User: How does an antibody hold a mostly helical surface where greasy leucines lie among charged side chains and exposed backbone groups? The target is a STAS domain-containing protein from Oleispira, and the binder is an Fv.

Target: MSEGHQVECGERMTIEKVESLYSQLESALLEHGKIELIADRVQQCDTASLQLIVNLLKASKQQGHSVIWIKPSQAIINVAELLGLIEPLELTQHIVR

Starting binder: VH: EVQLLESGGGLVQPGGSLRLSCAASGFTFSDYPFSWVRQAPGKGLEWVSAIGPDGGDTYYADSVKGRFTISRDNSKNTLYLQMNSLRAEDTAVYYCAKHDSGSDYWGQGTLVTVSS VL: DIQMTQSPSSLSASVGDRVTITCRASQSGIFIQNWYQQKPGKAPKLLIYAVDYLASGVPSRFSGSGSGTDFTLTISSLQPEDFATYYCQQIYSPSGRTFGQGTKVEIK

The two are predicted to dock like this:
């Protein structure tokens, strides 16, 4: 399923990058009904970036839009687990248990 | 069922050392991050340290950095806290906590008393 | 470091009352905000995480809200089992985790 608008997360989801990334996602969500977050190359992320994505996911649901992860990296998974954000980030399906 | 059991607490003099253990069962230990959280008698909660699932990522509160070391042995399903250079203000009940988004589990705690 | 100040420090309430506890961060920012419940002699229990997500097994009478520096835990109709101490927690980094000083909810 690759029909949605794809947004590249890059290698760093950190405070220096996160506001630009969030702005891209907000703009894309207004223009498109489905956003695919390409996150396979993310090597570093921080708390602020992940909380902003939580906020995006909430807003997208309120508007009837869809935001999904494509190949979220282990770096994202590890930080999300450490911070208790797996469920708010909708990463449960990407955790092998 | 998830079970966490802390041990290793006791009375120690200032400057002394203790090692706390948290024995885990009822889940795949290596899948989850853990924290130590402490509570001085009659006081509130204070986060102490956290460790990632494979033991490579460790984090400490400023109040314990350089004195405490968190570790885990995934083959024994056990979390550890090595406490060195203990001070009176380290006196507290120490809890281990398993973090699982929206479903944290905590042990019953072990008391550490630092007194001369 | 960011400090969390809870209000009130304690309150007395009756079963059925609406209870509101607030938590104020010393600085604005983007951080994770949680609420915990603790009964005497027991370990803390997670109630609310990431501002307004209800933890597993927690009754729907509990809710969280807030943004910026001000966060609120609400108990819509206090029950006998809700008499406890409540702590807010802010996480701004993996090593930057702070609890508020606690709010004790007592029977009137």
């Amino acid at each position: 399923m690759s029909e949605g608008h794809q947004v590249e997360c890059g290698e760093r989801m950190t405070i220096e990058k996160v506001e630009s990334l969030y702005s891209q996602l907000e703009s894309a969500l207004l223009e498109h009904g489905k956003i695919e977050l390409i996150a396979d190359r993310v090597q570093q992320c921080d708390t602020a970036s992940l909380q902003l994505i939580v906020n995006l996911l909430k807003a997208s649901k309120q508007q009837g839009h869809s935001v999904i992860w494509i190949k979220p990296s282990q770096a994202i998974i590890n930080v999300a687990e450490l911070l208790g954000l797996i469920e708010p980030l909708e990463l449960t399906q990407h955790i092998v248990r | 069922e998830v079970q966490l059991l802390e041990s290793g607490g006791g009375l120690v003099q200032p400057g002394g050392s203790l090692r706390l253990s948290c024995a885990a069962s009822g889940f795949t230990f290596s899948d989850y991050p853990f924290s130590w959280v402490r509570q001085a008698p009659g006081k509130g909660l204070e986060w102490v340290s956290a460790i990632g699932p494979d033991g490579g990522d460790t984090y400490y509160a400023d109040s314990v950095k350089g004195r405490f070391t968190i570790s885990r042995d995934n083959s024994k399903n056990t979390l550890y806290l090595q406490m060195n250079s203990l001070r009176a203000e380290d006196t507290a009940v120490y809890y281990c906590a398993k973090h699982d988004s929206g479903s944290d589990y905590w042990g019953q705690g072990t008391l550490v008393t630092v007194s001369s | 470091d960011i400090q969390m100040t809870q209000s009130p420090s304690s309150l007395s309430a009756s079963v059925g009352d609406r209870v509101t506890i607030t938590c104020r961060a010393s600085q604005s920012g983007i951080f994770i905000q949680n609420w915990y419940q603790q009964k005497p002699g027991k370990a803390p229990k997670l109630l609310i995480y990431a501002v307004d997500y209800l933890a597993s097994g927690v009754p729907s009478r509990f809710s969280g809200s807030g943004s910026g520096t001000d966060f609120t835990l609400t108990i819509s109709s206090l029950q006998p089992e809700d008499f406890a101490t409540y702590y807010c927690q802010q996480i701004y980094s993996p090593s930057g985790r702070t609890f508020g000083q606690g709010t004790k909810v007592e029977i009137k």

Expert: It has to cover the nonpolar patches while offering partners to the polar groups it takes out of water. All structures and outcomes here are computed predictions about the interface, not measurements. H: and L: mark the binder's heavy and light chains, target residues have no prefix, and numbering is sequential along each chain. Each round starts from the incumbent, the best design so far.

User: In CDR-H3, H:Ser101 hydrogen-bonds to the backbone of Gly84, Ile86 and Glu87. Does H:p.Ser101Pro favour or disfavour binding?

Expert: It is predicted to do neither, so the incumbent stays. Proline loses those bonds but rests against Ile86 and Glu87, and its packing or rigidity may compensate.

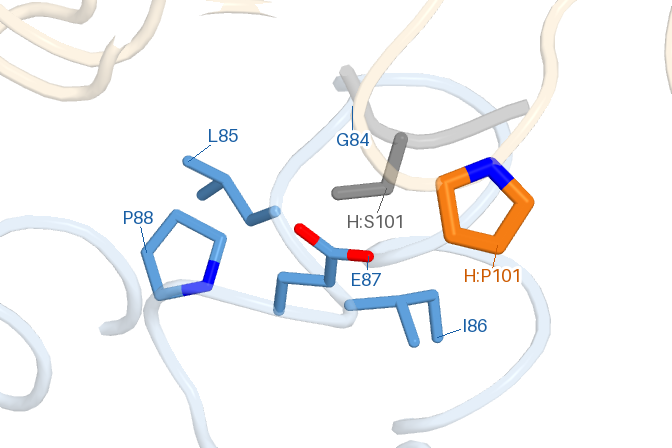
H:p.Ser101Pro beside Gly84, Ile86 and Glu87, with the old side chain grey, the new one orange and target residues blue. Only one of the repeated predictions is pictured each time, with dashes for its possible hydrogen bonds; the text follows the consensus of the predictions, so the two can differ.

User: L:Ile91 in CDR-L3 grazes Thr47 and Leu83. Is the binder improved by L:p.Ile91Leu?

Expert: It appears not; predicted binding is about the same, and isoleucine stays. Leucine settles against Leu83, but the two similarly greasy isomers probably serve equally well.

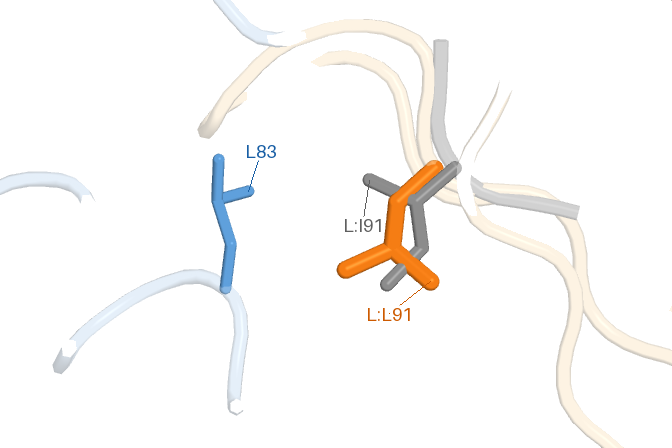
L:p.Ile91Leu beside Leu83.

User: L:Ile32 in CDR-L1 contacts Thr47, Leu83 and Leu85. In CDR-L2, L:Ala50 skims Lys58, Leu85 and Pro88, while L:Asp52 forms a salt bridge with Lys58. How do L:p.Ile32Met, L:p.Ala50Met and L:p.Asp52Glu together alter recognition?

Expert: Predicted recognition worsens greatly, and the set is dropped. No reliable binding arrangement emerges. Three longer side chains may crowd the interface, though none can be blamed individually.

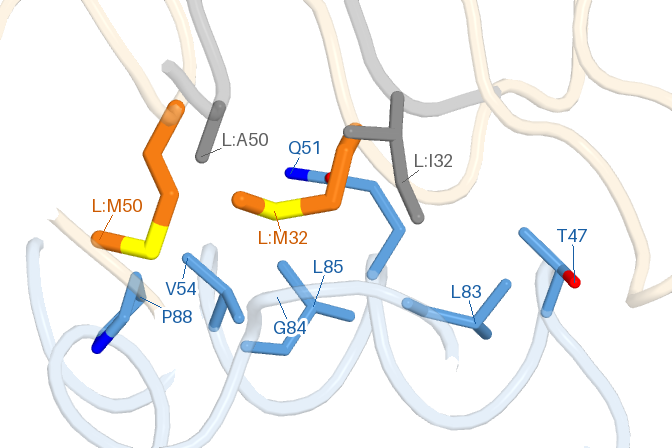
L:p.Ile32Met and L:p.Ala50Met laid onto the earlier pose, near Thr47, Leu83, Leu85 and Pro88.

User: L:Ser93 in CDR-L3 only brushes Thr47. What consequence does L:p.Ser93Leu have for binding?

Expert: Modelled binding becomes weaker, so serine stays. The new residue's backbone hydrogen-bonds to Thr47, which does not explain the loss. Possibly leucine's greasy side chain finds nowhere to bury itself.

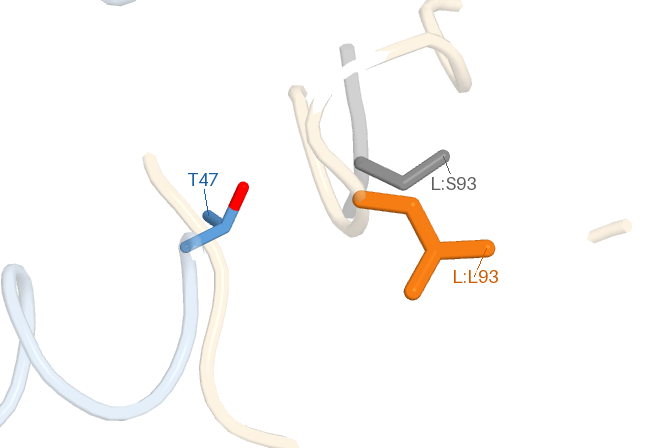
L:p.Ser93Leu beside Thr47.

User: H:Tyr32 in CDR-H1 leans on Arg97, L:Ile32 meets Thr47, Leu83 and Leu85, and L:Ser93 grazes Thr47. Comment on combining H:p.Tyr32Ser, L:p.Ile32Phe and L:p.Ser93Asp.

Expert: The combination strongly disfavours predicted binding and is discarded. H:Ser32 loses Arg97, L:Asp93 still grazes Thr47, and L:Phe32 trades Leu83 for Gln51 and Val54. Removing one ring or accommodating the other could be costly, but the effects cannot be separated.

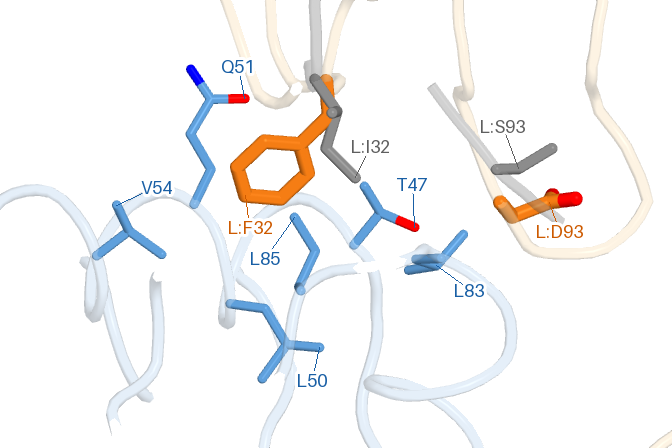
L:p.Ile32Phe and L:p.Ser93Asp near Thr47, Gln51, Val54 and Leu85.

User: L:Ile91 still makes marginal contact with Thr47 and Leu83. Is the binder improved by L:p.Ile91His?

Expert: It appears not; predicted binding worsens sharply, and the incumbent stands. The variant cannot be placed on the target with confidence. Since leucine is tolerated, this spot beside Leu83 probably suits an aliphatic chain better than a polar ring.

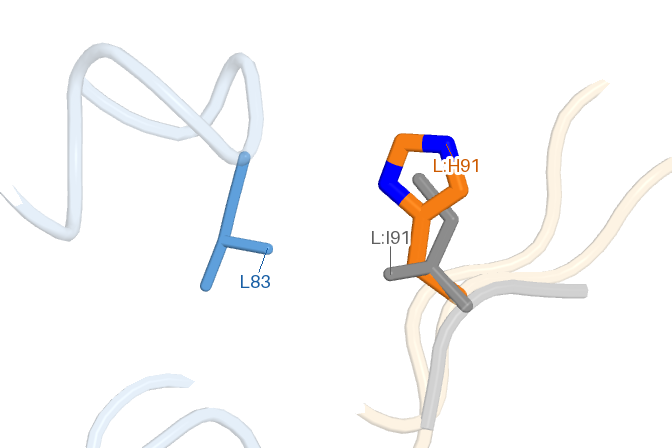
L:p.Ile91His beside Leu83.

User: L:Ile32 lies against Thr47, Leu83 and Leu85. How does L:p.Ile32Val alter recognition?

Expert: Recognition is predicted to improve, and this becomes the incumbent. Valine keeps Thr47 and Leu85 but gives up Leu83. The contacts alone do not explain the gain; perhaps a branched nonpolar side chain one carbon smaller fits more comfortably.

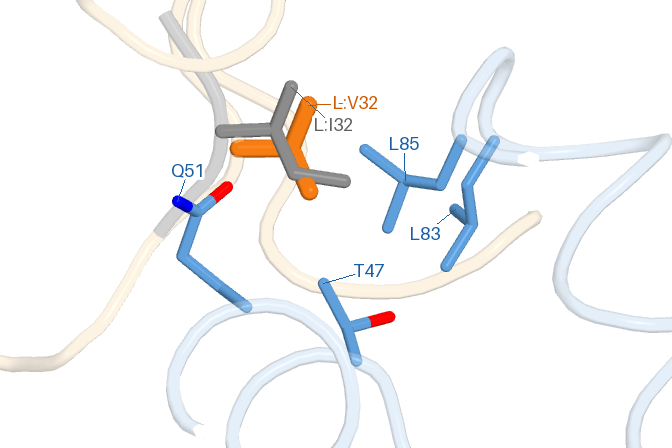
L:p.Ile32Val among Thr47, Gln51, Leu83 and Leu85.

User: L:Tyr53 in CDR-L2 now covers Val54, Lys58 and Pro88. What does L:p.Tyr53Arg do to binding?

Expert: Computed binding becomes far weaker, so tyrosine stays. There is no trustworthy pose to inspect. Plausibly, arginine both removes a flat packing surface and brings a positive charge close to that of Lys58.

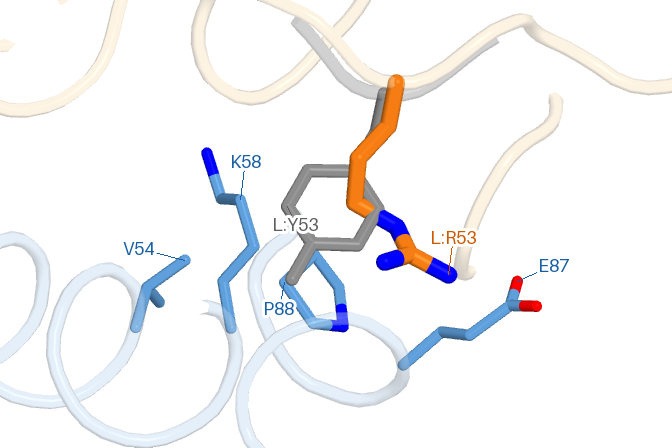
L:p.Tyr53Arg laid onto the earlier pose, near Val54, Lys58 and Pro88.

User: H:Asp31 in CDR-H1 touches Arg97 and bonds to it through the backbone, H:Ser103 in CDR-H3 has no stable target contact, and L:Val32 meets Thr47 and Leu85. Do H:p.Asp31Ser, H:p.Ser103Gly and L:p.Val32Ile together favour or disfavour binding?

Expert: They do neither in the prediction and are not kept. H:Ser31 retains the backbone bond, H:Gly103 remains uninvolved, and L:Ile32 regains Leu83. Elsewhere, H:Tyr32 picks up Arg97 while L:Tyr53 loses Val54. The heavy-chain changes may offset the return to isoleucine.

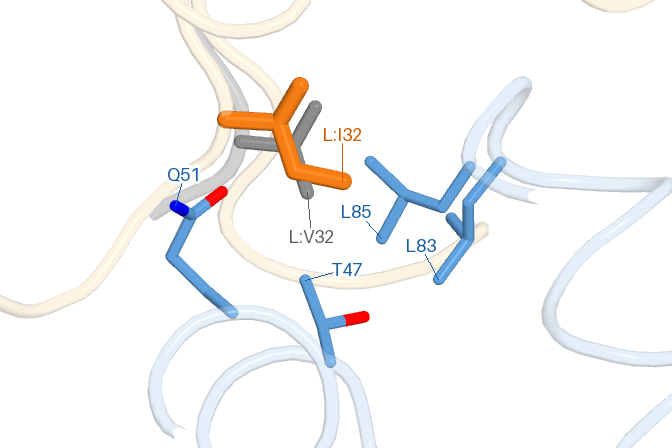
L:p.Val32Ile among Thr47, Gln51, Leu83 and Leu85.

User: Framework residue L:Tyr49 hydrogen-bonds to Glu87 and rests on Pro88, L:Asp52 pairs with Lys58, and L:Arg97 in CDR-L3 bonds to the Leu82 backbone. Is the binder improved by L:p.Tyr49Ile, L:p.Asp52Ala and L:p.Arg97Met?

Expert: It appears not; modelled binding is far worse, and the set is rejected. None of the new residues holds a steady contact, the binder shifts, and H:Ser101 loses its bonds to Gly84 and Glu87. These polar links probably help fix the binder's orientation collectively.

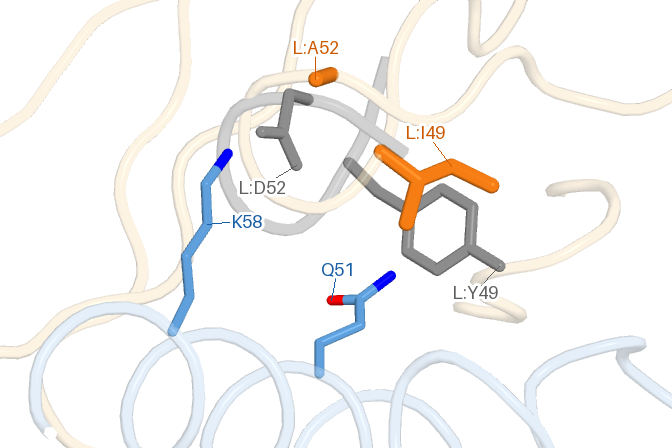
L:p.Tyr49Ile and L:p.Asp52Ala near Gln51 and Lys58, with the old binder laid onto the new pose.

User: H:Pro53 in CDR-H2 just reaches Glu81 and Arg97. How does H:p.Pro53Lys alter recognition?

Expert: Predicted recognition improves, giving a new incumbent. Lysine lies along Glu81 and forms a salt bridge with it, although L:Val32 loses Thr47. The gain likely comes from a long, positive side chain reaching an acid that proline cannot pair with.

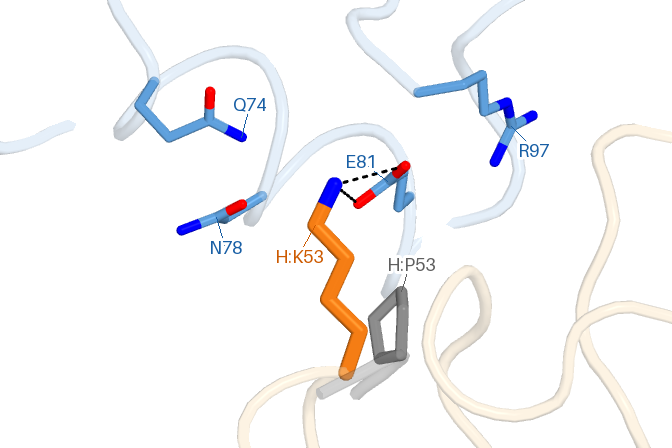
H:p.Pro53Lys near Gln74, Asn78, Glu81 and Arg97.

User: L:Tyr49 still engages Glu87 and Pro88. What consequence does L:p.Tyr49Leu have?

Expert: Binding is expected to become weaker, so tyrosine remains. Leucine contacts Gly84 and Pro88 but cannot hydrogen-bond to Glu87. The salt bridge from H:Asp31 to Arg97 and the contact of L:Tyr53 with Lys58 also disappear. Nonpolar bulk alone seems a poor substitute for a ring bearing a hydroxyl.

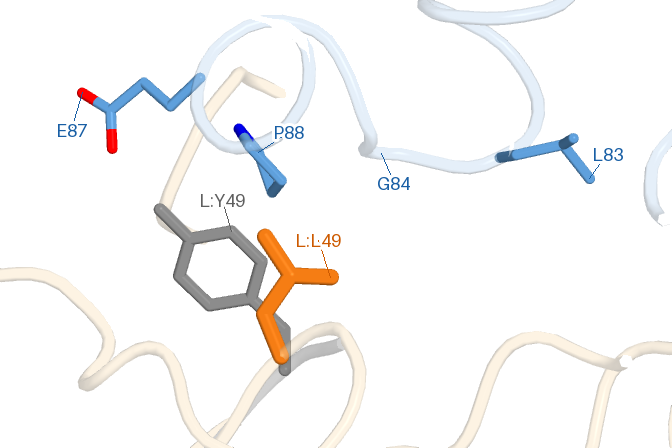
L:p.Tyr49Leu near Gly84, Glu87 and Pro88.

User: L:Phe31 in CDR-L1 skims Gln51. Comment on whether L:p.Phe31Pro favours or disfavours binding.

Expert: It does neither, as modelled, and is not adopted. Proline skims Gln51 too, suggesting that the aromatic ring contributes little to the interface.

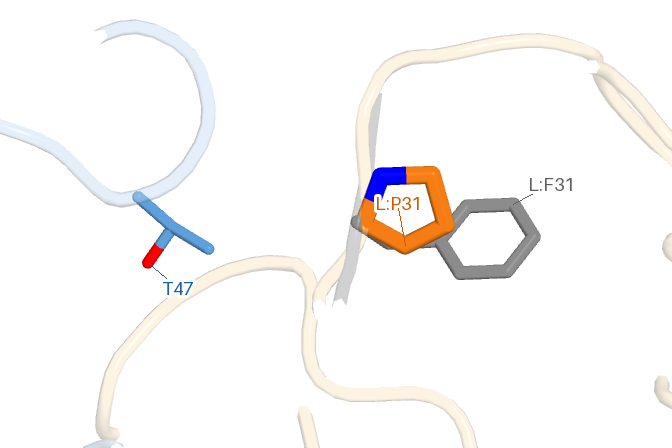
L:p.Phe31Pro near Thr47.

User: H:Asp31 meets Arg97 through packing, a backbone bond and a salt bridge. L:Tyr53 rests on Lys58 and Pro88, and the backbone of L:Tyr92 in CDR-L3 bonds to Thr47. Is the binder improved by H:p.Asp31Asn, L:p.Tyr53Phe and L:p.Tyr92Asp?

Expert: It appears so in the prediction, and all three enter the incumbent. H:Asn31 keeps only the packing against Arg97, while L:Phe53 and L:Asp92 preserve their predecessors' contacts. The hydroxyl of L:Tyr53 thus seems dispensable, but the contacts do not explain the gain, and no single mutation can claim it.

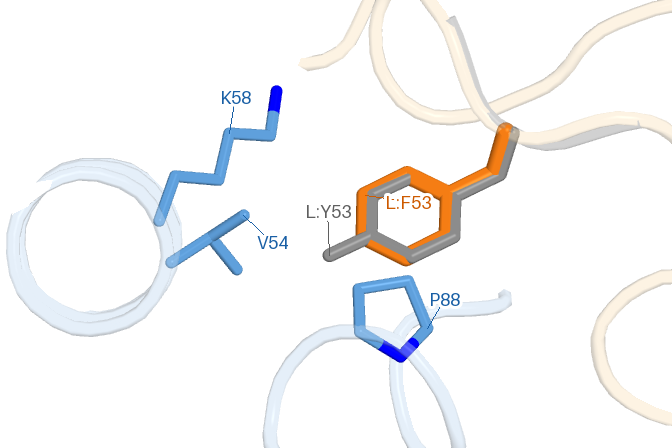
L:p.Tyr53Phe beside Val54, Lys58 and Pro88.

User: H:Gly52 in CDR-H2 grazes Leu82, L:Phe31 brushes Thr47 and Gln51, and L:Asp52 pairs with Lys58. How do H:p.Gly52Ser, L:p.Phe31Tyr and L:p.Asp52Thr alter recognition?

Expert: Computed recognition worsens, and the incumbent holds. H:Ser52 and L:Tyr31 remain peripheral, while L:Thr52 replaces the salt bridge with a hydrogen bond. Packing is gained and lost elsewhere, and the backbone of L:Ala50 releases Lys58. A looser grip on that lysine is a plausible cause, though it is not isolated here.

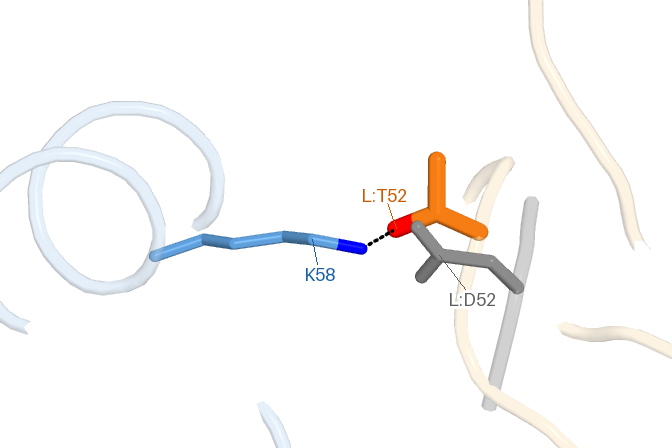
L:p.Asp52Thr beside Lys58.

User: L:Pro94 in CDR-L3 lightly touches Thr47 and Leu83. What consequence does L:p.Pro94Ile have?

Expert: Essentially none; predicted binding is unchanged, and proline stays. Isoleucine reaches Val79, Leu82 and Leu83, but the extra packing may be cancelled by losing proline's restraint on the loop.

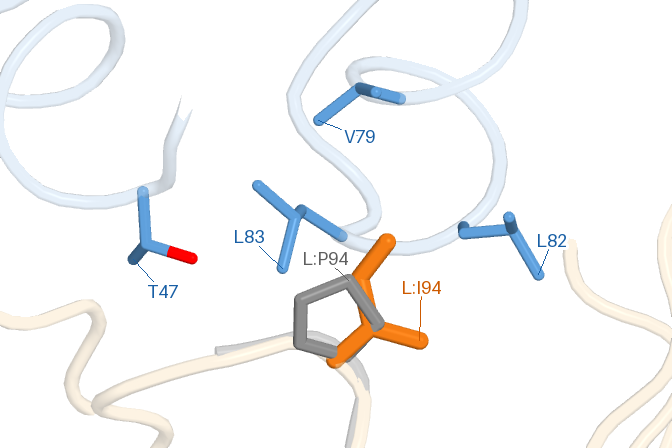
L:p.Pro94Ile near Thr47, Val79, Leu82 and Leu83.

User: L:Tyr49 retains its bond to Glu87 and its contact with Pro88. Does L:p.Tyr49Asp favour or disfavour binding?

Expert: It heavily disfavours predicted binding and is dropped. The binder's placement becomes uncertain. Aspartate probably forfeits the ring's packing on Pro88 while setting a negative charge near Glu87, which would explain why it looks more damaging than leucine.

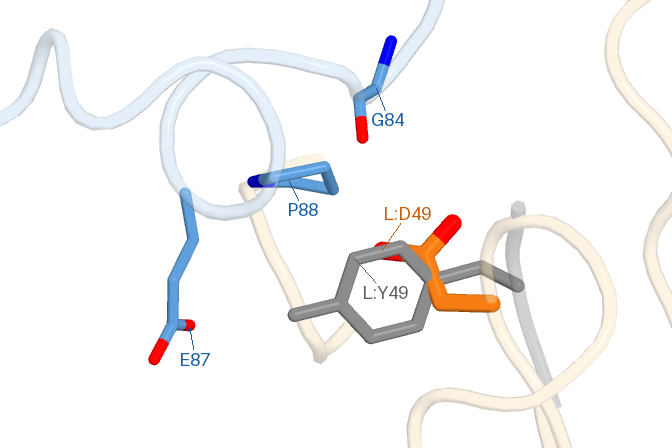
L:p.Tyr49Asp laid onto the earlier pose, near Gly84, Glu87 and Pro88.

User: L:Val32 now sits against Leu85. Is the binder improved by L:p.Val32Gln?

Expert: It appears not; computed binding is much worse, so valine stays. Glutamine contacts Leu83 and Leu85 and hydrogen-bonds to the Leu83 backbone. L:Phe53 gains Val54, but L:Ala50 loses its bond to Lys58. The new bond probably cannot repay the cost of fitting a longer, polar side chain among leucines.

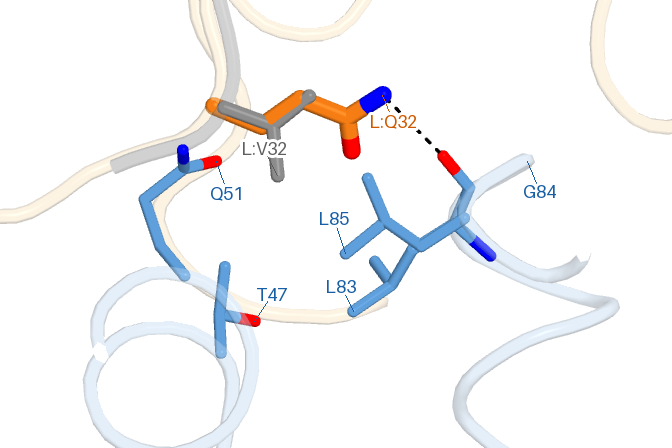
L:p.Val32Gln near Thr47, Leu83, Gly84 and Leu85.

User: Which design is best overall, and what does this target want from a binder?

Expert: The best carries L:p.Ile32Val, H:p.Pro53Lys, H:p.Asp31Asn, L:p.Tyr53Phe and L:p.Tyr92Asp. It is predicted to bind far better than the starting design, with a confidently modelled interface.

Final binder: VH: EVQLLESGGGLVQPGGSLRLSCAASGFTFSNYPFSWVRQAPGKGLEWVSAIGKDGGDTYYADSVKGRFTISRDNSKNTLYLQMNSLRAEDTAVYYCAKHDSGSDYWGQGTLVTVSS VL: DIQMTQSPSSLSASVGDRVTITCRASQSGIFVQNWYQQKPGKAPKLLIYAVDFLASGVPSRFSGSGSGTDFTLTISSLQPEDFATYYCQQIDSPSGRTFGQGTKVEIK

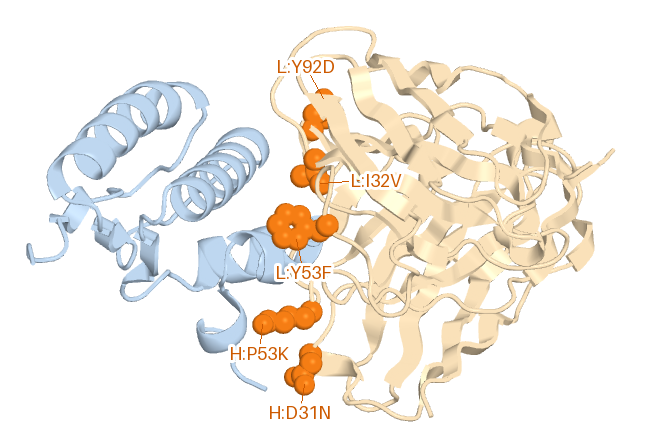
The whole final complex, with the target pale blue, the binder pale orange and side chains that differ from the start as orange spheres.

The predictions favour aliphatic side chains against the target's leucines: a compact valine at L:32 on Leu85, and isoleucine or leucine at L:91 near Leu83. They favour opposite charges around that patch, with H:Lys53 for Glu81 and, less directly shown, L:Asp52 for Lys58. Over Pro88 they favour aromatic rings, namely L:Tyr49, whose hydroxyl can reach Glu87, and phenylalanine or tyrosine at L:53.

The modelled interface also rests on L:Ile30 against Ala48, Gln51 and Leu52, on H:Pro33 and H:Tyr59 against Leu82, and on H:Asn31 and H:Tyr32 against Arg97, though none is varied alone. L:Arg97 and H:Ser101 bond to the target's backbone, with proline tolerated in place of the serine.

The predictions argue against polar replacements at L:32 and L:91, like charges beside Lys58 or Glu87, leucine at L:93, and removing several polar anchors at once. Throughout, they favour matching the size and charge of a side chain to its site over simply adding contacts.